# Fitting a nanobody to a helical, charged surface

How can a binder cover exposed hydrophobic side chains while also satisfying the charges around them? That is the problem posed by this mostly helical site on a bacterial LysR substrate-binding domain-containing protein, where aromatic rings, leucines and valines lie among arginines and acidic residues.

Target sequence: MDARTLTGLDRPTASLPGADLVERGLKDLAGGVESEASLLVSIGAPRLRRLGIEVPSPIADPELRLYRSLARSDADSAHSRFNALVRRLVSFERAASCAS

Starting nanobody: EVQLVESGGGLVQPGGSLRLSCAASGFTFSKYWMSWVRQAPGKGLEWVAVITNKNGATDYVDSVKGRFTISRDNAKKSLYLQMNSLRAEDTAVYYCARGPLSYGYYSEDDEPVRGQGTLVTVSS

Computed backbone of the complex, before any changes:
């Protein structure tokens, strides 16, 4: 049994850079969990869906919620940490686009 | 050169109001989220508020909700913080800070950008 195919990515996509973060985000969404990963896949939902990845029930206002969470933990690093997470998402999206 | 210049700080009694301003230059102001952070004496930086660039959505740390209002004027490249019902615990140096670009813009900017700060003292 392959638990990764219940709420996650197919096997070729799962090997791409950033796939671990996207898979965690999709699993967290399916479980109703708001996390950095689930907020991140909610930010990317339109592009991920165009790549054929199911993103059910994306969290509302995901950019603002992610920023708030990072800023509460460390106001000084929030900008750079937000950008780093978004870059990982974009890197995955670009790689997935090329693999398709 | 990227610059953020805060103004409007001062001494005010508890229950009073102040309006902080921040003049921005050297970057495309309308593409960035903007924020206010503050540093109370002997404490680390605390995020206070953020405003997005597109629809003007805002968020605040819980301790200031209902009392503070962040706003922006993209034509004037200016950020504001209206502070009402001020309390002693609001005493801090307040900094204007450039936030991230919205998702979909591809400019990289990992450098923190804050102004010099403006002091707000809430005291009897």
């Amino acid at each position: 049994m392959d638990a990764r195919t219940l709420t996650g990515l197919d096997r070729p996509t799962a090997s791409l850079p950033g796939a671990d973060l996207v898979e965690r985000g999709l699993k967290d969404l399916a479980g109703g969990v708001e996390s950095e990963a689930s907020l991140l896949v909610s930010i990317g939902a339109p592009r991920l869906r165009r790549l054929g990845i199911e993103v059910p029930s994306p969290i509302a206002d995901p950019e603002l919620r992610l920023y708030r969470s990072l800023a509460r933990s460390d106001a000084d690093s929030a900008h750079s940490r937000f950008n780093a997470l978004v870059r990982r998402l974009v890197s995955f999206e670009r790689a997935a686009s090329c693999a398709s | 050169e990227v610059q953020l210049v805060e103004s409007g700080g001062g001494l005010v009694q508890p229950g009073g109001s102040l309006r902080l301003s921040c003049a921005a230059s050297g970057f495309t102001f309308s593409k960035y989220w903007m924020s206010w952070v503050r540093q109370a004496p002997g404490k680390g930086l605390e995020w206070v508020a953020v405003i997005t660039n597109k629809n003007g959505a805002t968020d605040y740390v819980d301790s200031v909700k209902g009392r503070f209002t962040i706003s922006r004027d993209n034509a004037k490249k200016s950020l504001y913080l209206q502070m009402n019902s001020l309390r002693a615990e609001d005493t801090a140096v307040y900094y204007c800070a450039r936030g991230p670009l919205s998702y979909g813009y591809y400019s990289e900017d990992d450098e923190p950008v804050r102004g010099q700060g403006t002091l707000v003292t809430v005291s009897s």

Every structure and outcome here is computed, and none is measured in an assay. Numbering is sequential along each chain and follows no antibody scheme. Residues belong to the nanobody unless marked as the target's.

## 1. E108D

E108, in CDR3, only grazes target R87. What happens to predicted binding with E108D?

Prediction: It is roughly unchanged, and the starting design stays. The shorter aspartate makes no lasting target contact, which suggests the original touch contributes little.

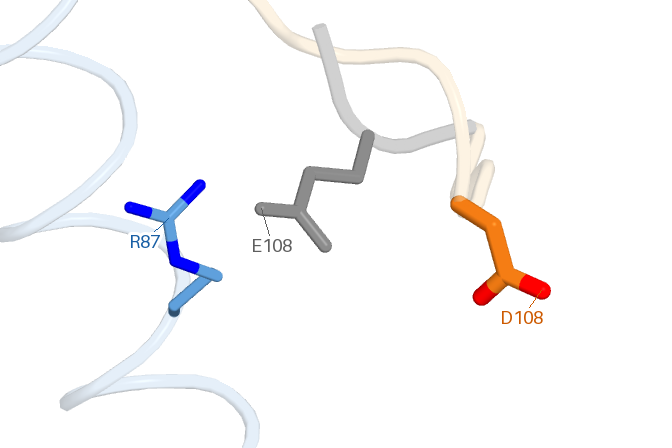
E108D beside target R87, with the old side chain gray, the new one orange and target residues blue. The close-ups each come from a single predicted structure, whose polar contacts are dashed; the text counts only contacts that most of the models share.

## 2. S102N, Y103E, D110Y

In CDR3, S102 brushes target E63 and D110 forms a salt bridge with target R87. Y103 rests against target I43, G44, R47, V86 and L89, and hydrogen-bonds to target E63 and E93. Should S102N, Y103E and D110Y go into affinity maturation?

Prediction: No; together they seem to undermine modelled binding and are dropped. The mutant cannot be placed reliably on the target. Putting a charge where a ring covers hydrophobic residues is a plausible cause, though no mutation is isolated.

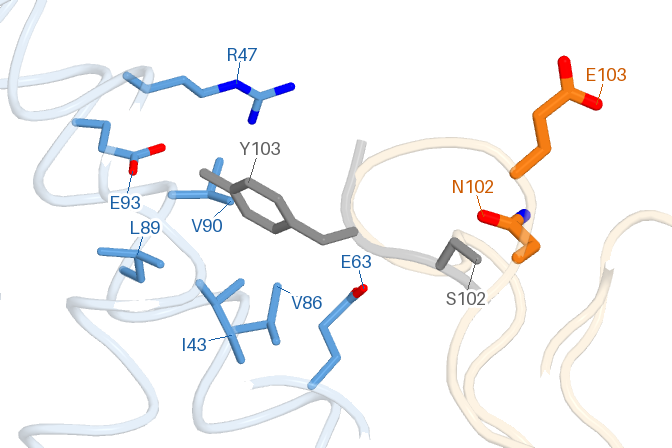
Y103E and S102N overlaid on the earlier design's pose, near target I43, R47, E63, V86 and E93.

## 3. Y105D, Y106F, D110T

In CDR3, Y105 has no regular partner, Y106 lies against target V90, and D110 pairs with target R87. True or false: Y105D, Y106F and D110T would boost predicted affinity?

Prediction: True, computed affinity goes up, and all three are carried forward. F106 covers target R87 and V90, while D105 stays unengaged. T110 touches target N83 and hydrogen-bonds to target H79 and R87. Phenylalanine may suit the valine and the arginine's hydrocarbon stem, but it cannot be credited alone.

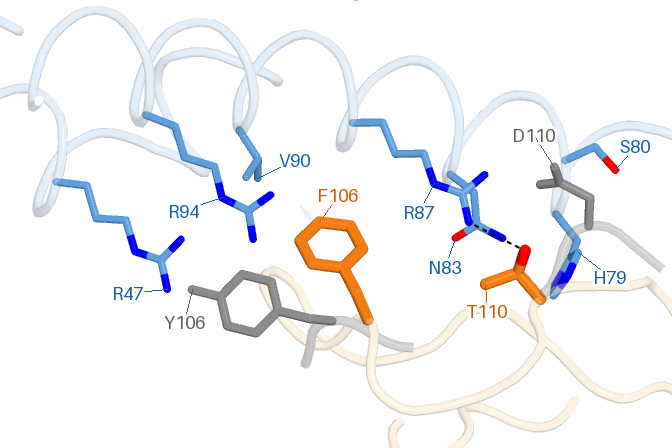
Y106F and D110T with target H79, N83, R87 and V90.

## 4. G99D, P100F, G104D

In CDR3, G99 makes a backbone hydrogen bond to target H79, P100 nestles among target Y67, H79 and F82, and G104 skims target R47. How does the G99D, P100F, G104D mutant stack up against the best design so far?

Prediction: Far behind in modelled binding, so it is discarded. No dependable complex emerges. Larger residues at 99 and 100 may crowd the target's rings or distort the loop.

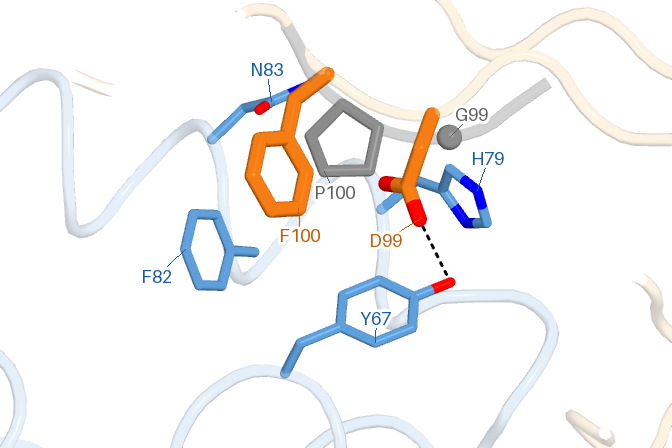
P100F and G99D with target Y67, H79, F82 and N83.

## 5. P100S

P100 sits against target Y67, H79 and F82. Is P100S expected to make the nanobody stick better?

Prediction: No, computed binding is much worse, and proline stays. Of those three target partners, serine keeps only F82. Proline probably supplies both a nonpolar face for the rings and a restrained backbone.

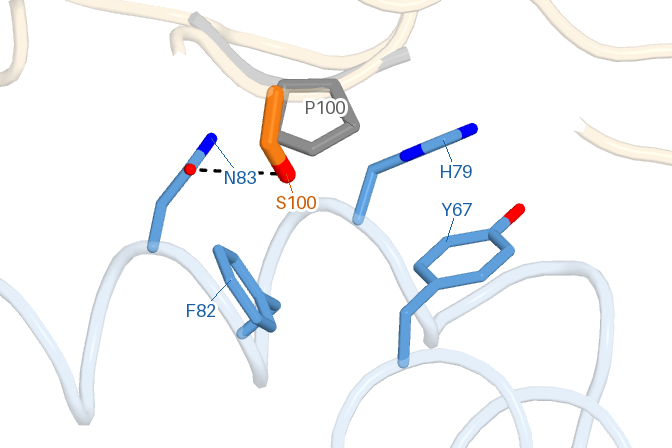
P100S among target Y67, H79, F82 and N83.

## 6. G99Y

G99 meets target H79 through a backbone hydrogen bond. Is the G99Y mutant predicted to bind worse?

Prediction: Yes, far worse, so glycine is retained. The mutant finds no convincing placement. This position may lack room for a ring, or need a backbone shape that glycine adopts most easily.

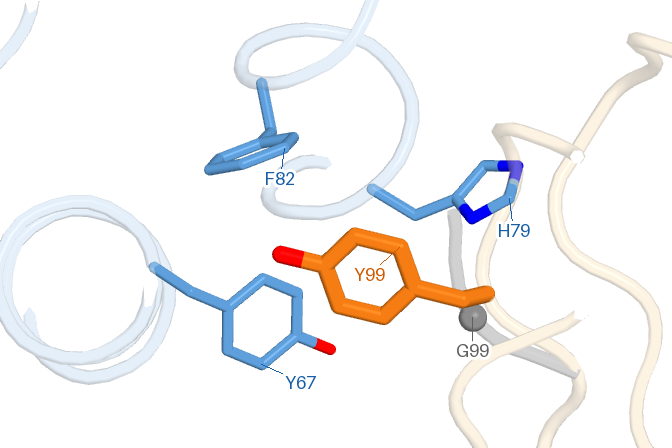
G99Y superimposed on the earlier design's pose, beside target Y67, H79 and F82.

## 7. F106G, T110D, P112Y

F106 covers target R87 and V90, T110 contacts target H79, N83 and R87, and P112, also in CDR3, leans on target H79. What happens if we go with F106G, T110D and P112Y?

Prediction: Modelled binding hardly changes, and none is adopted. G106 loses the ring's contacts. D110 makes a salt bridge with target R87 and backbone hydrogen bonds to target H79 and N83, while Y112 adds a hydrogen bond to target D76. Gains and losses may cancel.

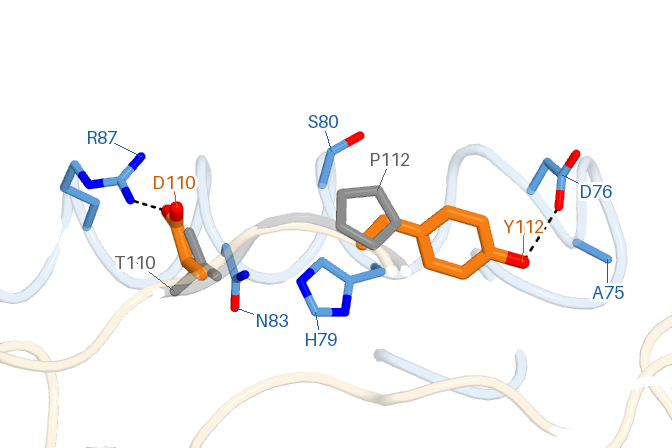
T110D and P112Y with target D76, H79, N83 and R87.

## 8. G99I, T110D, E111K

G99 and T110 both hydrogen-bond to target H79, which their CDR3 neighbour E111 merely brushes. T110 also reaches target N83 and R87. Do G99I, T110D and E111K belong in a maturation round?

Prediction: No; they appear to weaken computed binding and are left out. I99 takes over target Y67, P100 leaves target Y67 and F82, and L101 moves onto target H79 and F82. Neither D110 nor K111 holds a contact. Isoleucine may be pushing the loop out of position.

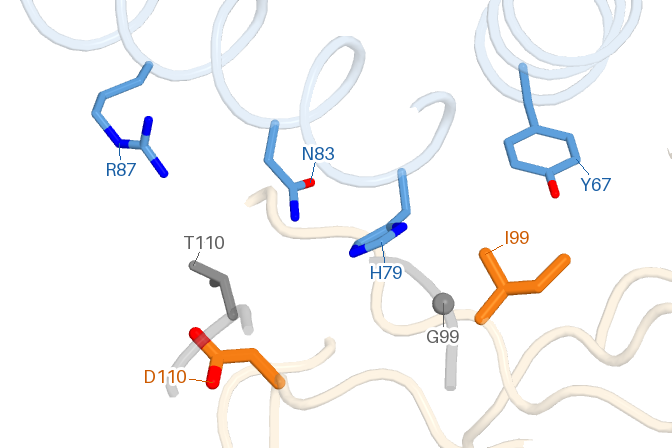
T110D and G99I with target Y67, H79, N83 and R87.

## 9. T58S

T58, in CDR2, lightly touches target L64. True or false: T58S would raise predicted affinity?

Prediction: False; modelled affinity stays level, and threonine remains. Serine makes the same faint contact, so the methyl group seems unimportant.

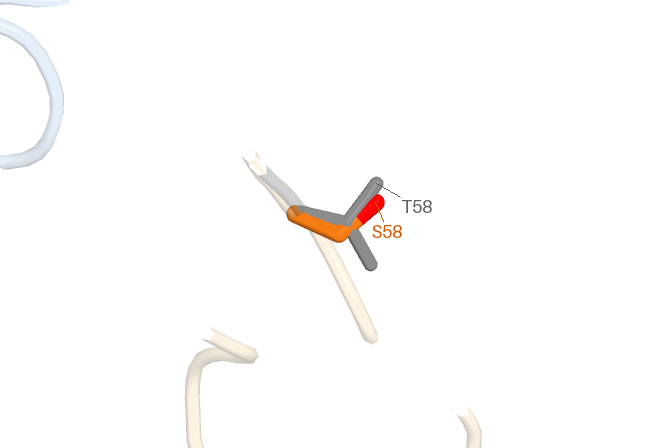
T58S, with no target residue near enough to draw.

## 10. T110D

T110 rests on target N83 and hydrogen-bonds to target H79 and R87. How does T110D alone compare with the best design so far?

Prediction: It comes out ahead on computed binding and is kept. The restored aspartate forms a salt bridge with target R87 and adds hydrogen bonds to target N83, so a carboxylate apparently suits this polar patch. Mutant 3's gain therefore points to Y105D, Y106F or both.

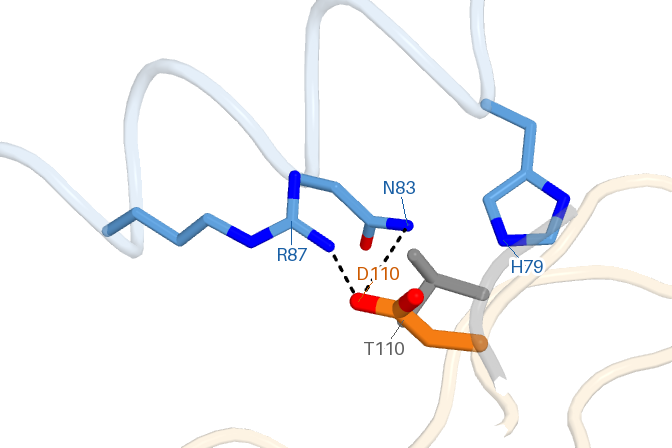
T110D with target H79, N83 and R87.

## 11. G99I, P100F, P112Y

G99 now only grazes target H79, P100 fits against target Y67, H79 and F82, and P112 lies on target H79. Would you expect G99I, P100F and P112Y to tighten the nanobody's grip?

Prediction: No, modelled binding worsens, and all are rejected. I99 occupies target Y67 and H79, and Y112 stays on the latter. F100 trades proline's packing for backbone hydrogen bonds to target H79 and N83. Farther along, F106 loses target V90, suggesting a disturbance that spreads through CDR3.

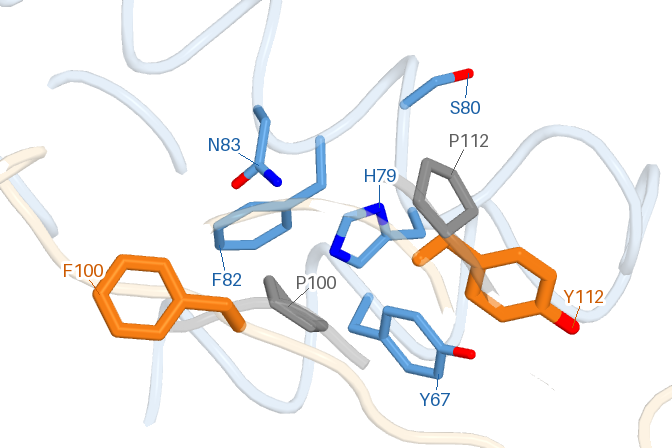
P100F and P112Y with target Y67, H79, F82 and N83.

## 12. A57R, L101R, E111P

A57, in CDR2, skims target L64. In CDR3, L101 has no consistent partner and E111 brushes target H79. Is the A57R, L101R, E111P mutant expected to bind worse?

Prediction: No, it is predicted to bind better and becomes the best design so far. R57 forms a salt bridge with target D61, while R101 and P111 make only glancing contacts. F106 gains target V86 and R87, and D110 adds a hydrogen bond to target H79 but loses its salt bridge. The new charge pair or a proline-stiffened loop could be responsible.

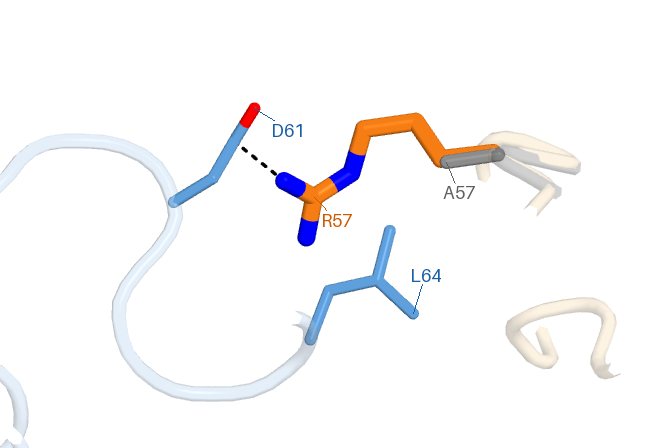
A57R beside target D61 and L64.

## 13. R57T, G104D, S107V

R57 pairs with target D61, G104 grazes target R47, and S107, in CDR3, has no stable contact. What do R57T, G104D and S107V do to predicted binding?

Prediction: Very little, so they are not taken up. T57 gives up the salt bridge with target D61, while D104 forms one with target R47. One charge pair may compensate for the other, with V107 remaining a bystander.

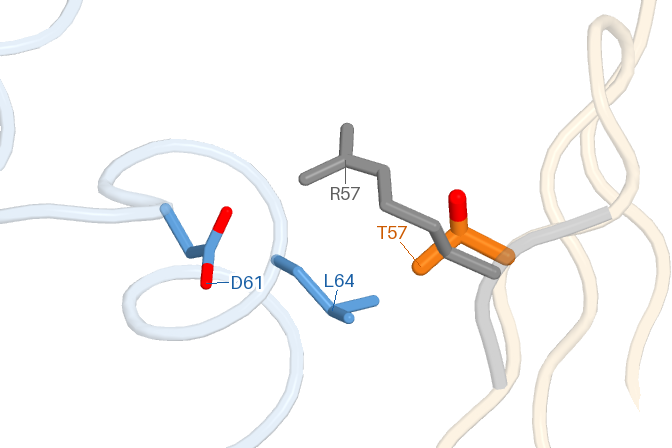
R57T beside target D61 and L64.

## 14. R98T, G99N, F106W

In CDR3, R98 makes a backbone hydrogen bond to target H79, which G99 just reaches. F106 spans target N83, V86, R87 and V90. Should R98T, G99N and F106W advance to maturation?

Prediction: No; they seem to damage computed binding severely and are set aside. Without a trustworthy pose, contacts cannot explain the loss, though it resembles other replacements of G99.

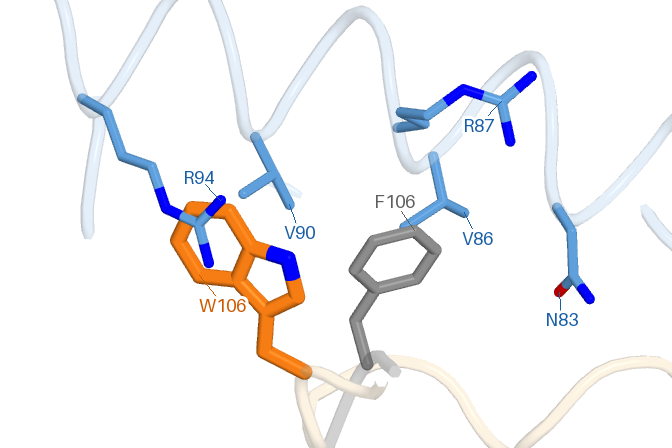
F106W laid over the earlier design's pose, near target N83, V86, R87, V90 and R94.

## 15. G99I

G99 has only slight contact with target H79. True or false: G99I alone would increase predicted affinity?

Prediction: False; modelled affinity falls sharply, and glycine stays. No reliable complex is found. Glycine's value probably lies in its small size or backbone freedom, which contacts alone would not reveal.

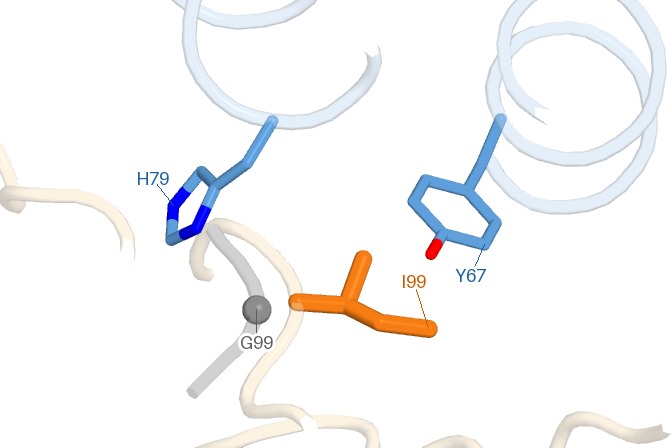
G99I beside target Y67 and H79.

## 16. R101Y, S102T, P112D

R101 skims target F82, S102 brushes target E63, and P112 rests on target H79. Where does the R101Y, S102T, P112D mutant stand against the best design so far?

Prediction: Far behind on computed binding, and it is not kept. Y101 grazes target N83, T102 holds no contact, and D112 replaces packing on target H79 with a hydrogen bond. Y103 gains target V86 but loses target G44 and its backbone bond to target E63. An altered loop shape is a possible cause.

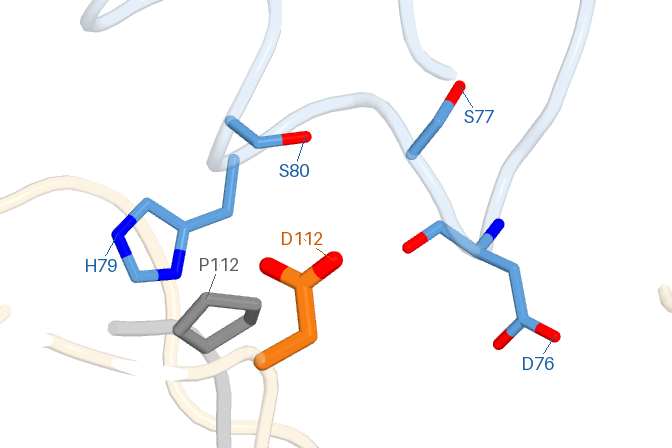
P112D with target D76, S77, H79 and S80.

## Which design comes out on top?

Mutant 12 is the overall best, carrying A57R, L101R, Y105D, Y106F and E111P. It is predicted to bind far better than the start, with a confidently modelled interface.

Final sequence: EVQLVESGGGLVQPGGSLRLSCAASGFTFSKYWMSWVRQAPGKGLEWVAVITNKNGRTDYVDSVKGRFTISRDNAKKSLYLQMNSLRAEDTAVYYCARGPRSYGDFSEDDPPVRGQGTLVTVSS

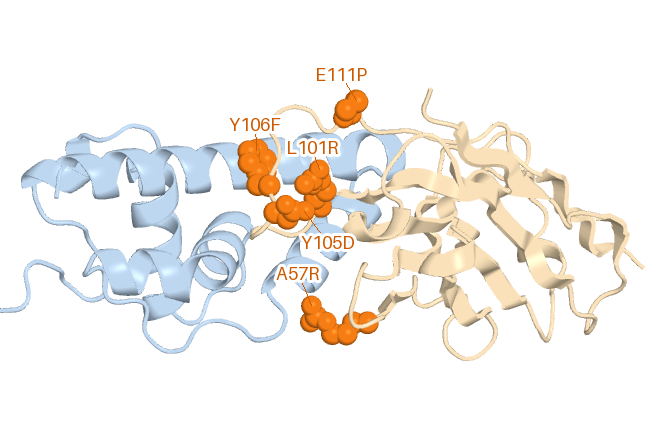
The final complex, with the target pale blue, the nanobody pale orange and side chains that differ from the start as orange spheres.

## What does this target want from a binder?

The predictions favor a compact G99–P100 segment against target Y67, H79 and F82, and aspartate at 110 near target H79, N83 and R87. Single mutations support all three residues. With less direct evidence, they favor aromatic rings at 103 and 106 over the hydrophobic patch around target V90, and arginine at 57 opposite target D61.

The remaining support is modelled but never varied. W33, L45, W47 and V50 cover the target's surface from E63 to D76, while D59, D62 and R114 pair with target R68, R72 and D76, respectively.

The predictions argue most strongly against replacing G99 or P100, since every mutant that does so fares worse. Acidic residues at 103 or 112 also look risky, although each appears only alongside other mutations.